The target is a Bacteroidota protein annotated as an outer membrane insertion C-signal, and the sequence used here may be just one domain of it. The binding site is a largely hydrophobic face of β-strands, bordered by loops with aromatic and charged residues. The binder is a 69-residue minibinder that lays two helices across this face.

Target sequence: MKKIVLLAFFGLFSLTVFSQTTITFHQSNLPFIGVNYQFGERFIPEFRVGTDSYFENMSAELAANYIFKKTDRFEFYGGAGLRVRSFDGVVVPIGLNIYPFEQKDFGFHIEGAPIIGFNDDSIFRGSFGLRYRFVKN

Starting binder: KIKLIIKIILFFIESSKELYDLRKKIIKPKKKNKKKYIKVIKENNKKEQKKFLPQLFKFLKLIIELIKE

Modelled complex:
């Protein structure tokens, strides 16, 4: 295998990763922060970590969100995810991203997400907060 | 427009602090007894939702104001 091809591929991949990466902050009855990457225009996998202080273990969550409608200022998304460590279950995010500026690097979001517990009852997580994309296209 | 955006960011920070302070006062769930653990989680979630819901509605009002500007 050609090492030069592998190095070029890895270099190209690294540049695009930073340009599409967003950090999210969610104020919620189950607060969390997340890091996501936008593949193409619509697919947004996100890794989330619970920031509440009363569970023994920090929860971790992996969500796959899809933007099903875009307007000038809004992105409407829905998805599915898996939450582990504290209050394990399936997460079904439905939300809205709001970008007040034309460049769409800084924004707000609102999300509702039922969490269907594996061994427990279900609860509803509502959240709102801030988002920021690190590098512009 | 910019003043309203700053107001929203400050509201996010303030609302986050309010719920953090509430969580410090809430009885923490412990794994020792599974039935009690689940019951404590449900009770804590109710208390947090009562505080969170007004914050969410206020955030929505601010977003609507932002869109109208």
């Amino acid at each position: 295998m050609k090492k030069i091809v592998l190095l070029a591929f890895f270099g190209l991949f690294s540049l695009t990763v930073f340009s599409q990466t967003t950090i999210t902050f969610h104020q919620s009855n189950l607060p969390f922060i997340g890091v996501n990457y936008q593949f193409g225009e619509r697919f947004i996998p996100e890794f989330r970590v619970g920031t509440d202080s009363y569970f023994e273990n920090m929860s971790a969550e992996l969500a796959a969100n899809y933007i099903f409608k875009k307007t000038d200022r809004f992105e409407f998304y829905g998805g599915a995810g898996l939450r582990v460590r504290s209050f394990d279950g399936v997460v079904v995010p439905i939300g809205l991203n709001i970008y007040p500026f034309e460049q769409k690097d800084f924004g707000f979001h609102i999300e509702g997400a039922p969490i269907i517990g594996f061994n427990d009852d279900s609860i509803f997580r509502g959240s709102f907060g801030l988002r920021y994309r690190f590098v512009k296209n | 427009k910019i003043k309203l955006i700053i107001k929203i960011i400050l509201f996010f920070i303030e609302s986050s602090k309010e719920l953090y302070d509430l969580r410090k006062k809430i009885i923490k769930p412990k794994k020792k007894n599974k039935k009690k653990y689940i019951k404590v989680i449900k009770e804590n979630n109710k208390k947090e939702q009562k505080k969170f819901l007004p914050q969410l509605f206020k955030f929505l009002k601010l977003i609507i104001e932002l869109i109208k500007e």

All structures and binding outcomes here are computed predictions, not measurements. Each trial alters the template, meaning the best design so far, and is compared with it.

## Trial 1: F12A+E48D+L56E

In the starting binder, F12 lies among target F25, Q27, F128, G129 and L130. Binder E48 touches target N29 and hydrogen-bonds to Y54, while binder L56 rests against target F128. The triple swap is predicted to bind far worse and yields no reliable complex. Losing a ring and placing a charge on a hydrophobic face are both plausible causes, but their effects cannot be separated.

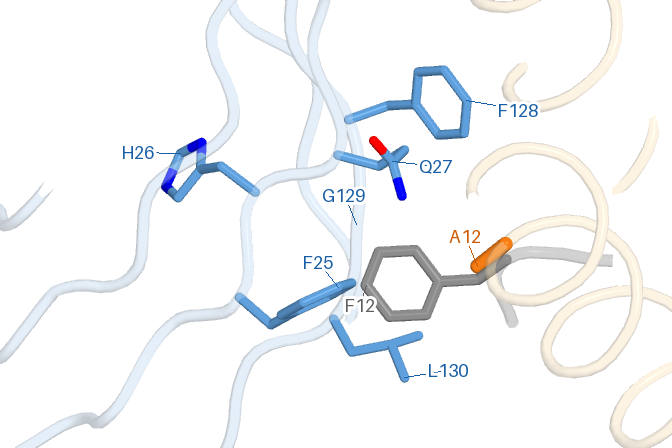
F12A beside target F25, Q27 and F128, with the old side chain gray, the new one orange and target residues blue. Each close-up shows one of several predicted models, with close polar atoms joined by dashes; the text goes by what most predictions agree on, which may be fewer bonds.

## Trial 2: R23I+E48Q

Binder R23 hydrogen-bonds to the backbone of target S28 and touches P31 and D52; binder E48 meets target N29 and Y54. Predicted affinity falls sharply. No dependable structure emerges, though the inability of isoleucine to replace arginine's polar interactions may contribute.

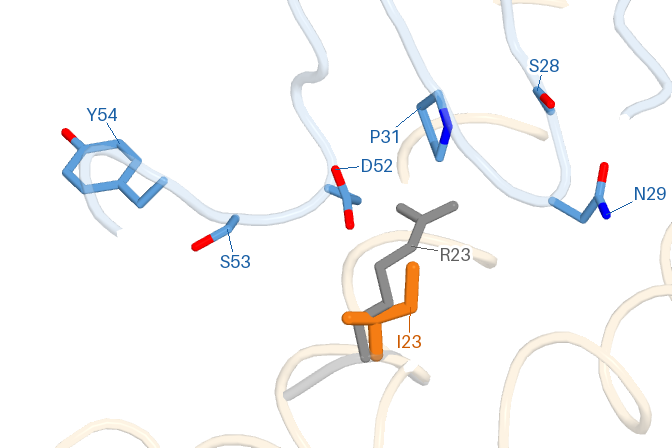
R23I with target S28, P31 and D52.

## Trial 3: Q49L

Q49, on binder helix 2, touches target N29 and hydrogen-bonds to the backbone of F124. The leucine variant is a better predicted binder and becomes the template. L49 gives up the hydrogen bond but lies against both target residues, suggesting that nonpolar contact is worth more beside this phenylalanine.

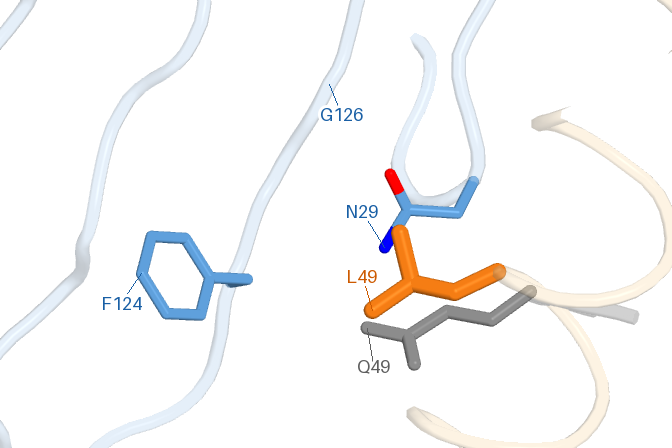
Q49L with target N29, F124 and G126.

## Trial 4: E48D

In the new template, binder E48 touches only target N29. Shortening it is predicted to impair binding. D48 keeps that contact and adds a hydrogen bond to target Y54, while binder S15 loses its backbone bond to target Q27. The shorter side chain may require an unfavorable shift of the binder.

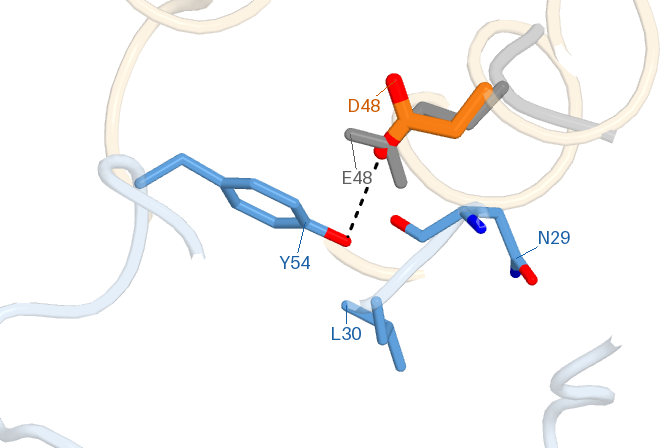
E48D with target N29, L30 and Y54.

## Trial 5: F12L+L66S

Binder F12 contacts target F25, Q27, G129 and L130, and binder L66, near the end of helix 2, covers target P100 and F108. Together the swaps are predicted to diminish binding. L12 reaches target F128 but not F25, and S66 makes no lasting contact. Reduced hydrophobic coverage at either position could be responsible.

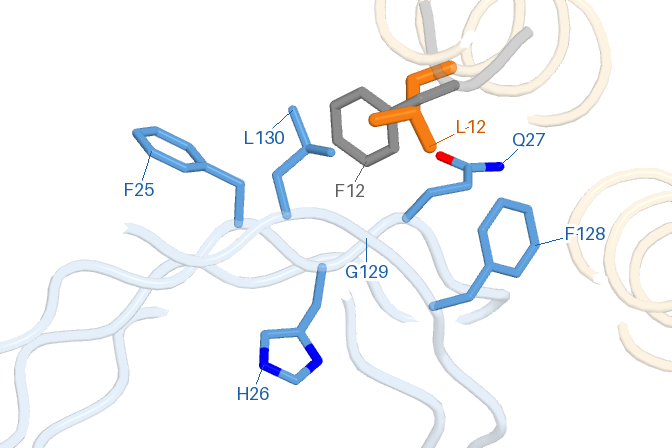
F12L with target F25, Q27, F128 and L130.

## Trial 6: E48K

This swap reverses the charge of binder E48, next to target N29. Predicted affinity is about the same, and the template keeps glutamate. K48 still touches N29 and forms a salt bridge with target D52, while contacts with target F55 are lost elsewhere. Given the aspartate result, length seems to matter more here than charge.

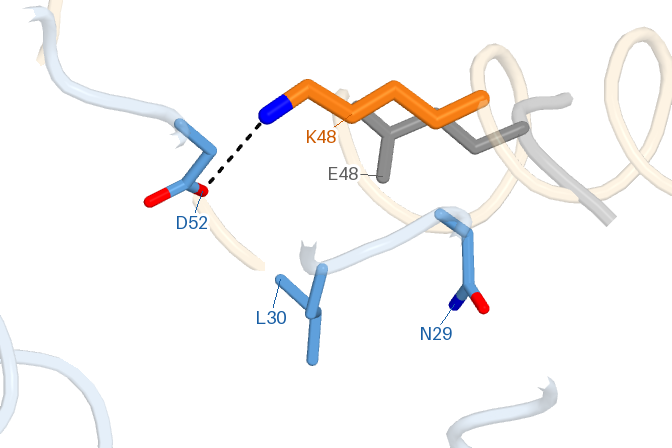
E48K with target N29, L30 and D52.

## Trial 7: S15Y+E48K+L56I

Binder S15, on helix 1, touches target Q27 and bonds to it through its own backbone; binder E48 and L56 meet target N29 and F128, respectively. The combination is a far poorer predicted binder, with no trustworthy placement on the target. Since E48K alone is neutral, suspicion falls on the bulky tyrosine, the β-branched isoleucine or both.

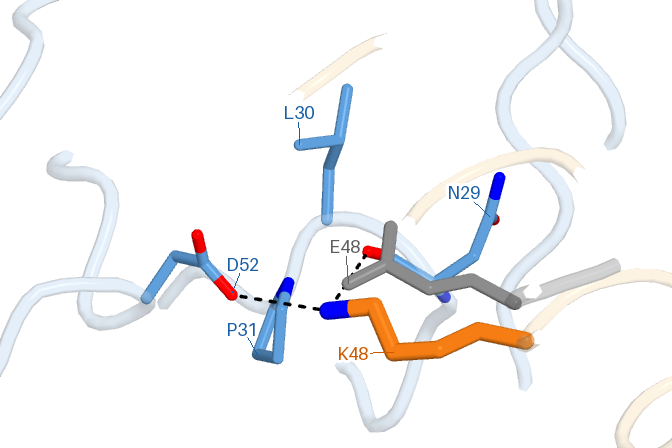
E48K with target N29, P31 and D52.

## Trial 8: R23F

Binder R23, on helix 1, lies against target P31 and D52. With phenylalanine there, the design is predicted to bind much worse. F23 retains only the D52 contact. A neutral ring is probably a poor partner for that carboxylate, and the loss of arginine could also account for trial 2.

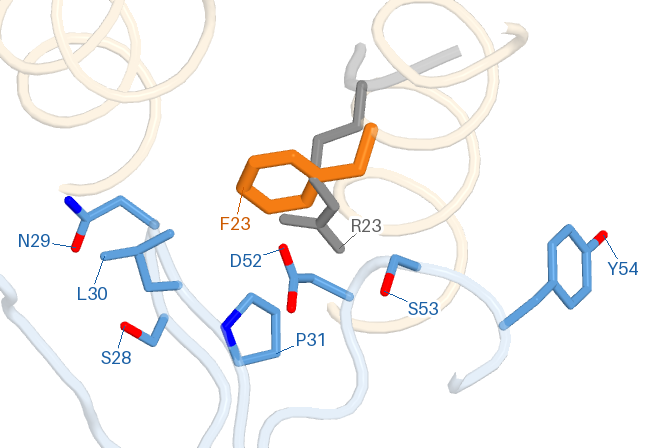
R23F with target P31, D52 and Y54.

## Trial 9: S15H+S16T+L56V

Binder S15 and S16 both hydrogen-bond to target Q27, and binder L56 touches target F128. Predicted affinity falls steeply. H15 contacts Q27 and F128 without the backbone bond, T16 keeps its bond to Q27, and V56 meets target I110 and F128. These contacts do not explain so large a drop, although histidine may crowd a space suited to serine.

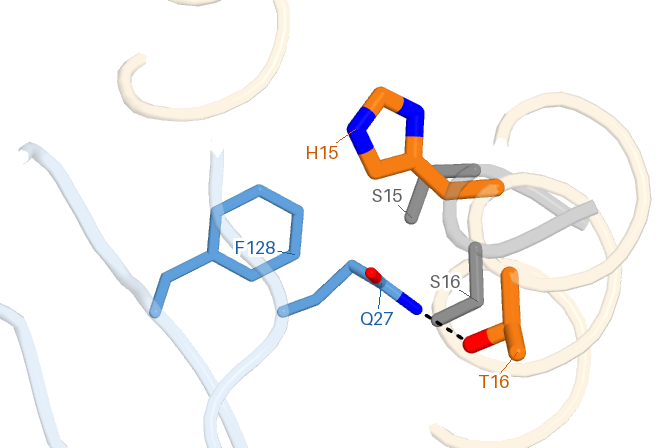
S15H and S16T with target Q27 and F128.

## Trial 10: L66E

Binder L66 sits against target P100 and F108. Glutamate in its place makes a poorer predicted binder. Like serine earlier, E66 holds no stable contact, which suggests that this patch of rings needs a nonpolar partner.

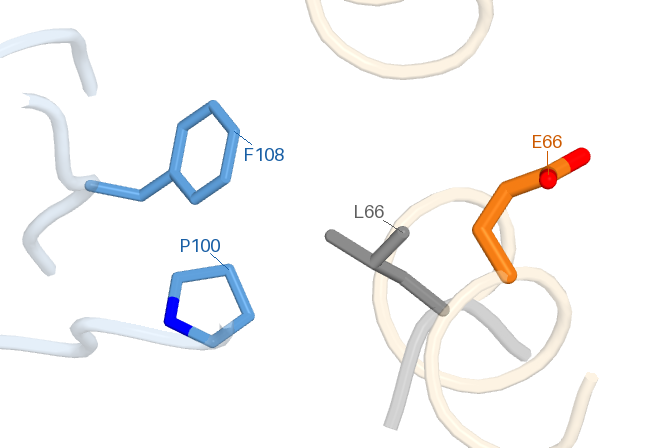
L66E with target P100 and F108.

## Trial 11: S15N+N44S+L56Y

Binder S15 and N44 hydrogen-bond to target Q27 and Y54, respectively, while binder L56 leans on target F128. These swaps are predicted to impair binding severely. N15 only grazes Q27 and F128, and S44 loses Y54. Y56 leaves F128 for target I110, E111, G126 and S127, bonding to the E111 backbone. Its new contacts apparently cannot offset what the three positions give up.

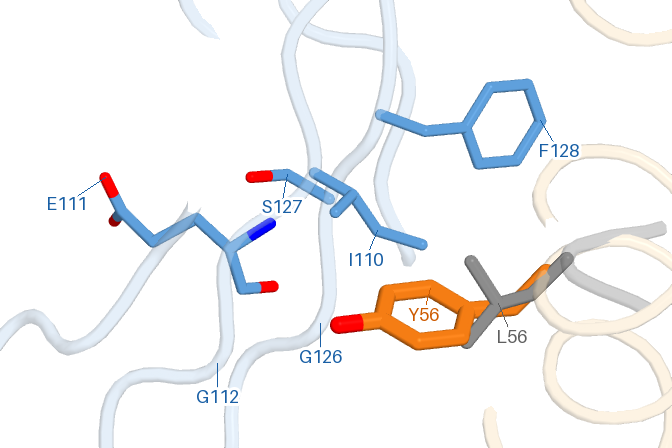
L56Y with target I110, E111, S127 and F128.

## Trial 12: K42H

K42, on binder helix 2, touches target D121 and hydrogen-bonds to the backbone of S122. The histidine variant is predicted to bind worse. H42 bonds to D121 but no longer to S122. Shorter and mostly uncharged, histidine probably suits this acidic loop less well.

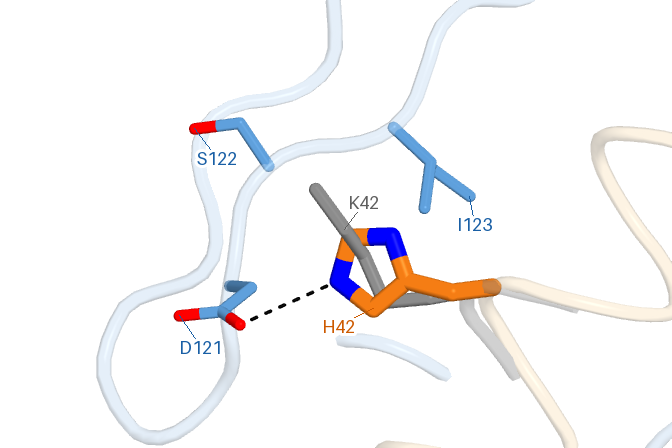
K42H with target D121, S122 and I123.

## Trial 13: N44Q+K51E+L56F

Binder N44 bonds to target Y54, binder K51 has no persistent partner, and binder L56 touches target F128. Predicted affinity falls. Q44 still touches Y54 but lacks the hydrogen bond, E51 remains unengaged, and F56 spreads over target I110, S127 and F128. The lost bond or the added bulk may be the cost, but neither is tested alone.

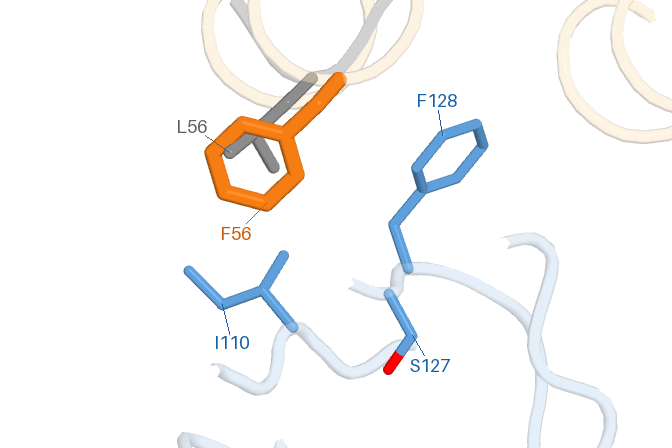
L56F with target I110, S127 and F128.

## Trial 14: K1G+I38E+F52V

In the template, binder K1 has no regular contact, and I38 just brushes target N119, D120 and D121. Binder F52 covers target S28, G126, S127 and F128. The three swaps are predicted to improve binding, and all enter the template. G1 stays free, V52 meets target S28, N29 and G126, and E38 sits near the like charges of D120 and D121. These contacts offer no clear explanation. The smaller valine may let helix 1 settle closer, since binder F12 and S15 now reach target F128.

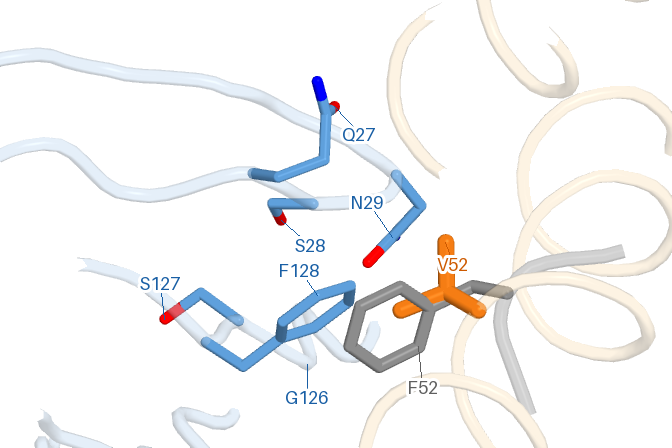
F52V with target S28, N29, G126 and F128.

## Trial 15: I26L+I41F

Binder I26 touches target Y54, and binder I41 contacts target F55 and F87. Swapping both is predicted to diminish binding greatly. L26 loses Y54, while F41 keeps F87 but trades F55 for target N29 and I123. Both positions remain hydrophobic, so side-chain shape probably matters among these aromatic loops.

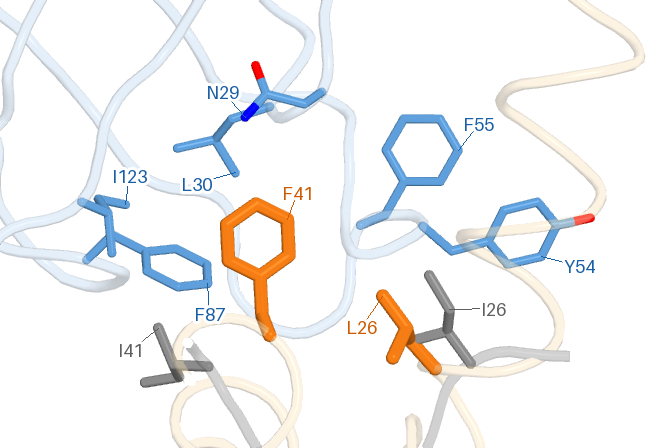
I41F and I26L with target Y54, F55, F87 and I123.

## Trial 16: K42R+I67M

Binder K42 forms a salt bridge with target D121. Binder I67 touches target R73, F74 and P100, with a backbone hydrogen bond to R73. Predicted affinity rises, and both swaps are kept. R42 forms a salt bridge with target D120, bonds to the D121 backbone and touches F87 and I123. M67 preserves the isoleucine's contacts and adds target I98. Longer reach may help at either position.

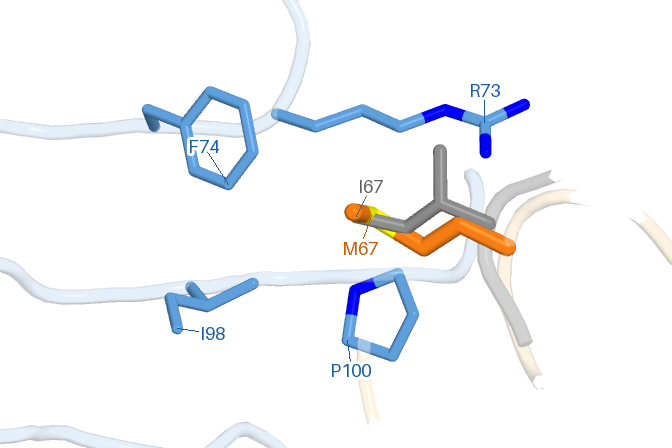
I67M with target R73, F74, I98 and P100.

## The final design

The best design carries K1G+I38E+K42R+Q49L+F52V+I67M. It is a far better predicted binder than the start, and its interface is modelled with confidence.

Final binder: GIKLIIKIILFFIESSKELYDLRKKIIKPKKKNKKKYEKVIRENNKKELKKVLPQLFKFLKLIIELMKE

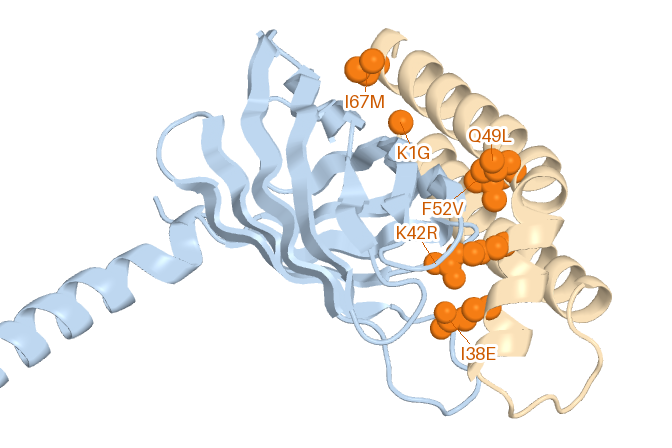
The final complex, with the target pale blue, the binder pale orange and side chains that differ from the start as orange spheres.

## What the target wants

The predictions favor a continuous nonpolar surface against the strands. Binder F12 lies over target F25, F128 and L130, binder L49 against target F124, and binder L56 against target I110 and F128. Binder L66 and M67 cover the patch around target P100. Single swaps support leucine at positions 49 and 66, whereas valine at 52 and methionine at 67 are favored only in combinations.

At the loops, the predictions favor long, positively charged side chains: binder R23 facing target D52, and arginine or lysine at binder position 42 facing target D120 and D121. Binder position 48 accepts glutamate or lysine, but fares worse with the shorter aspartate.

The clearest changes to avoid in the binder are a hydrophobic residue at 23, histidine at 42 and a polar or charged residue at 66. More tentatively, because the evidence comes from combined swaps, the predictions favor keeping the ring of F12, the small S15, the hydrogen-bonding N44, and the shapes of I26, I41 and L56.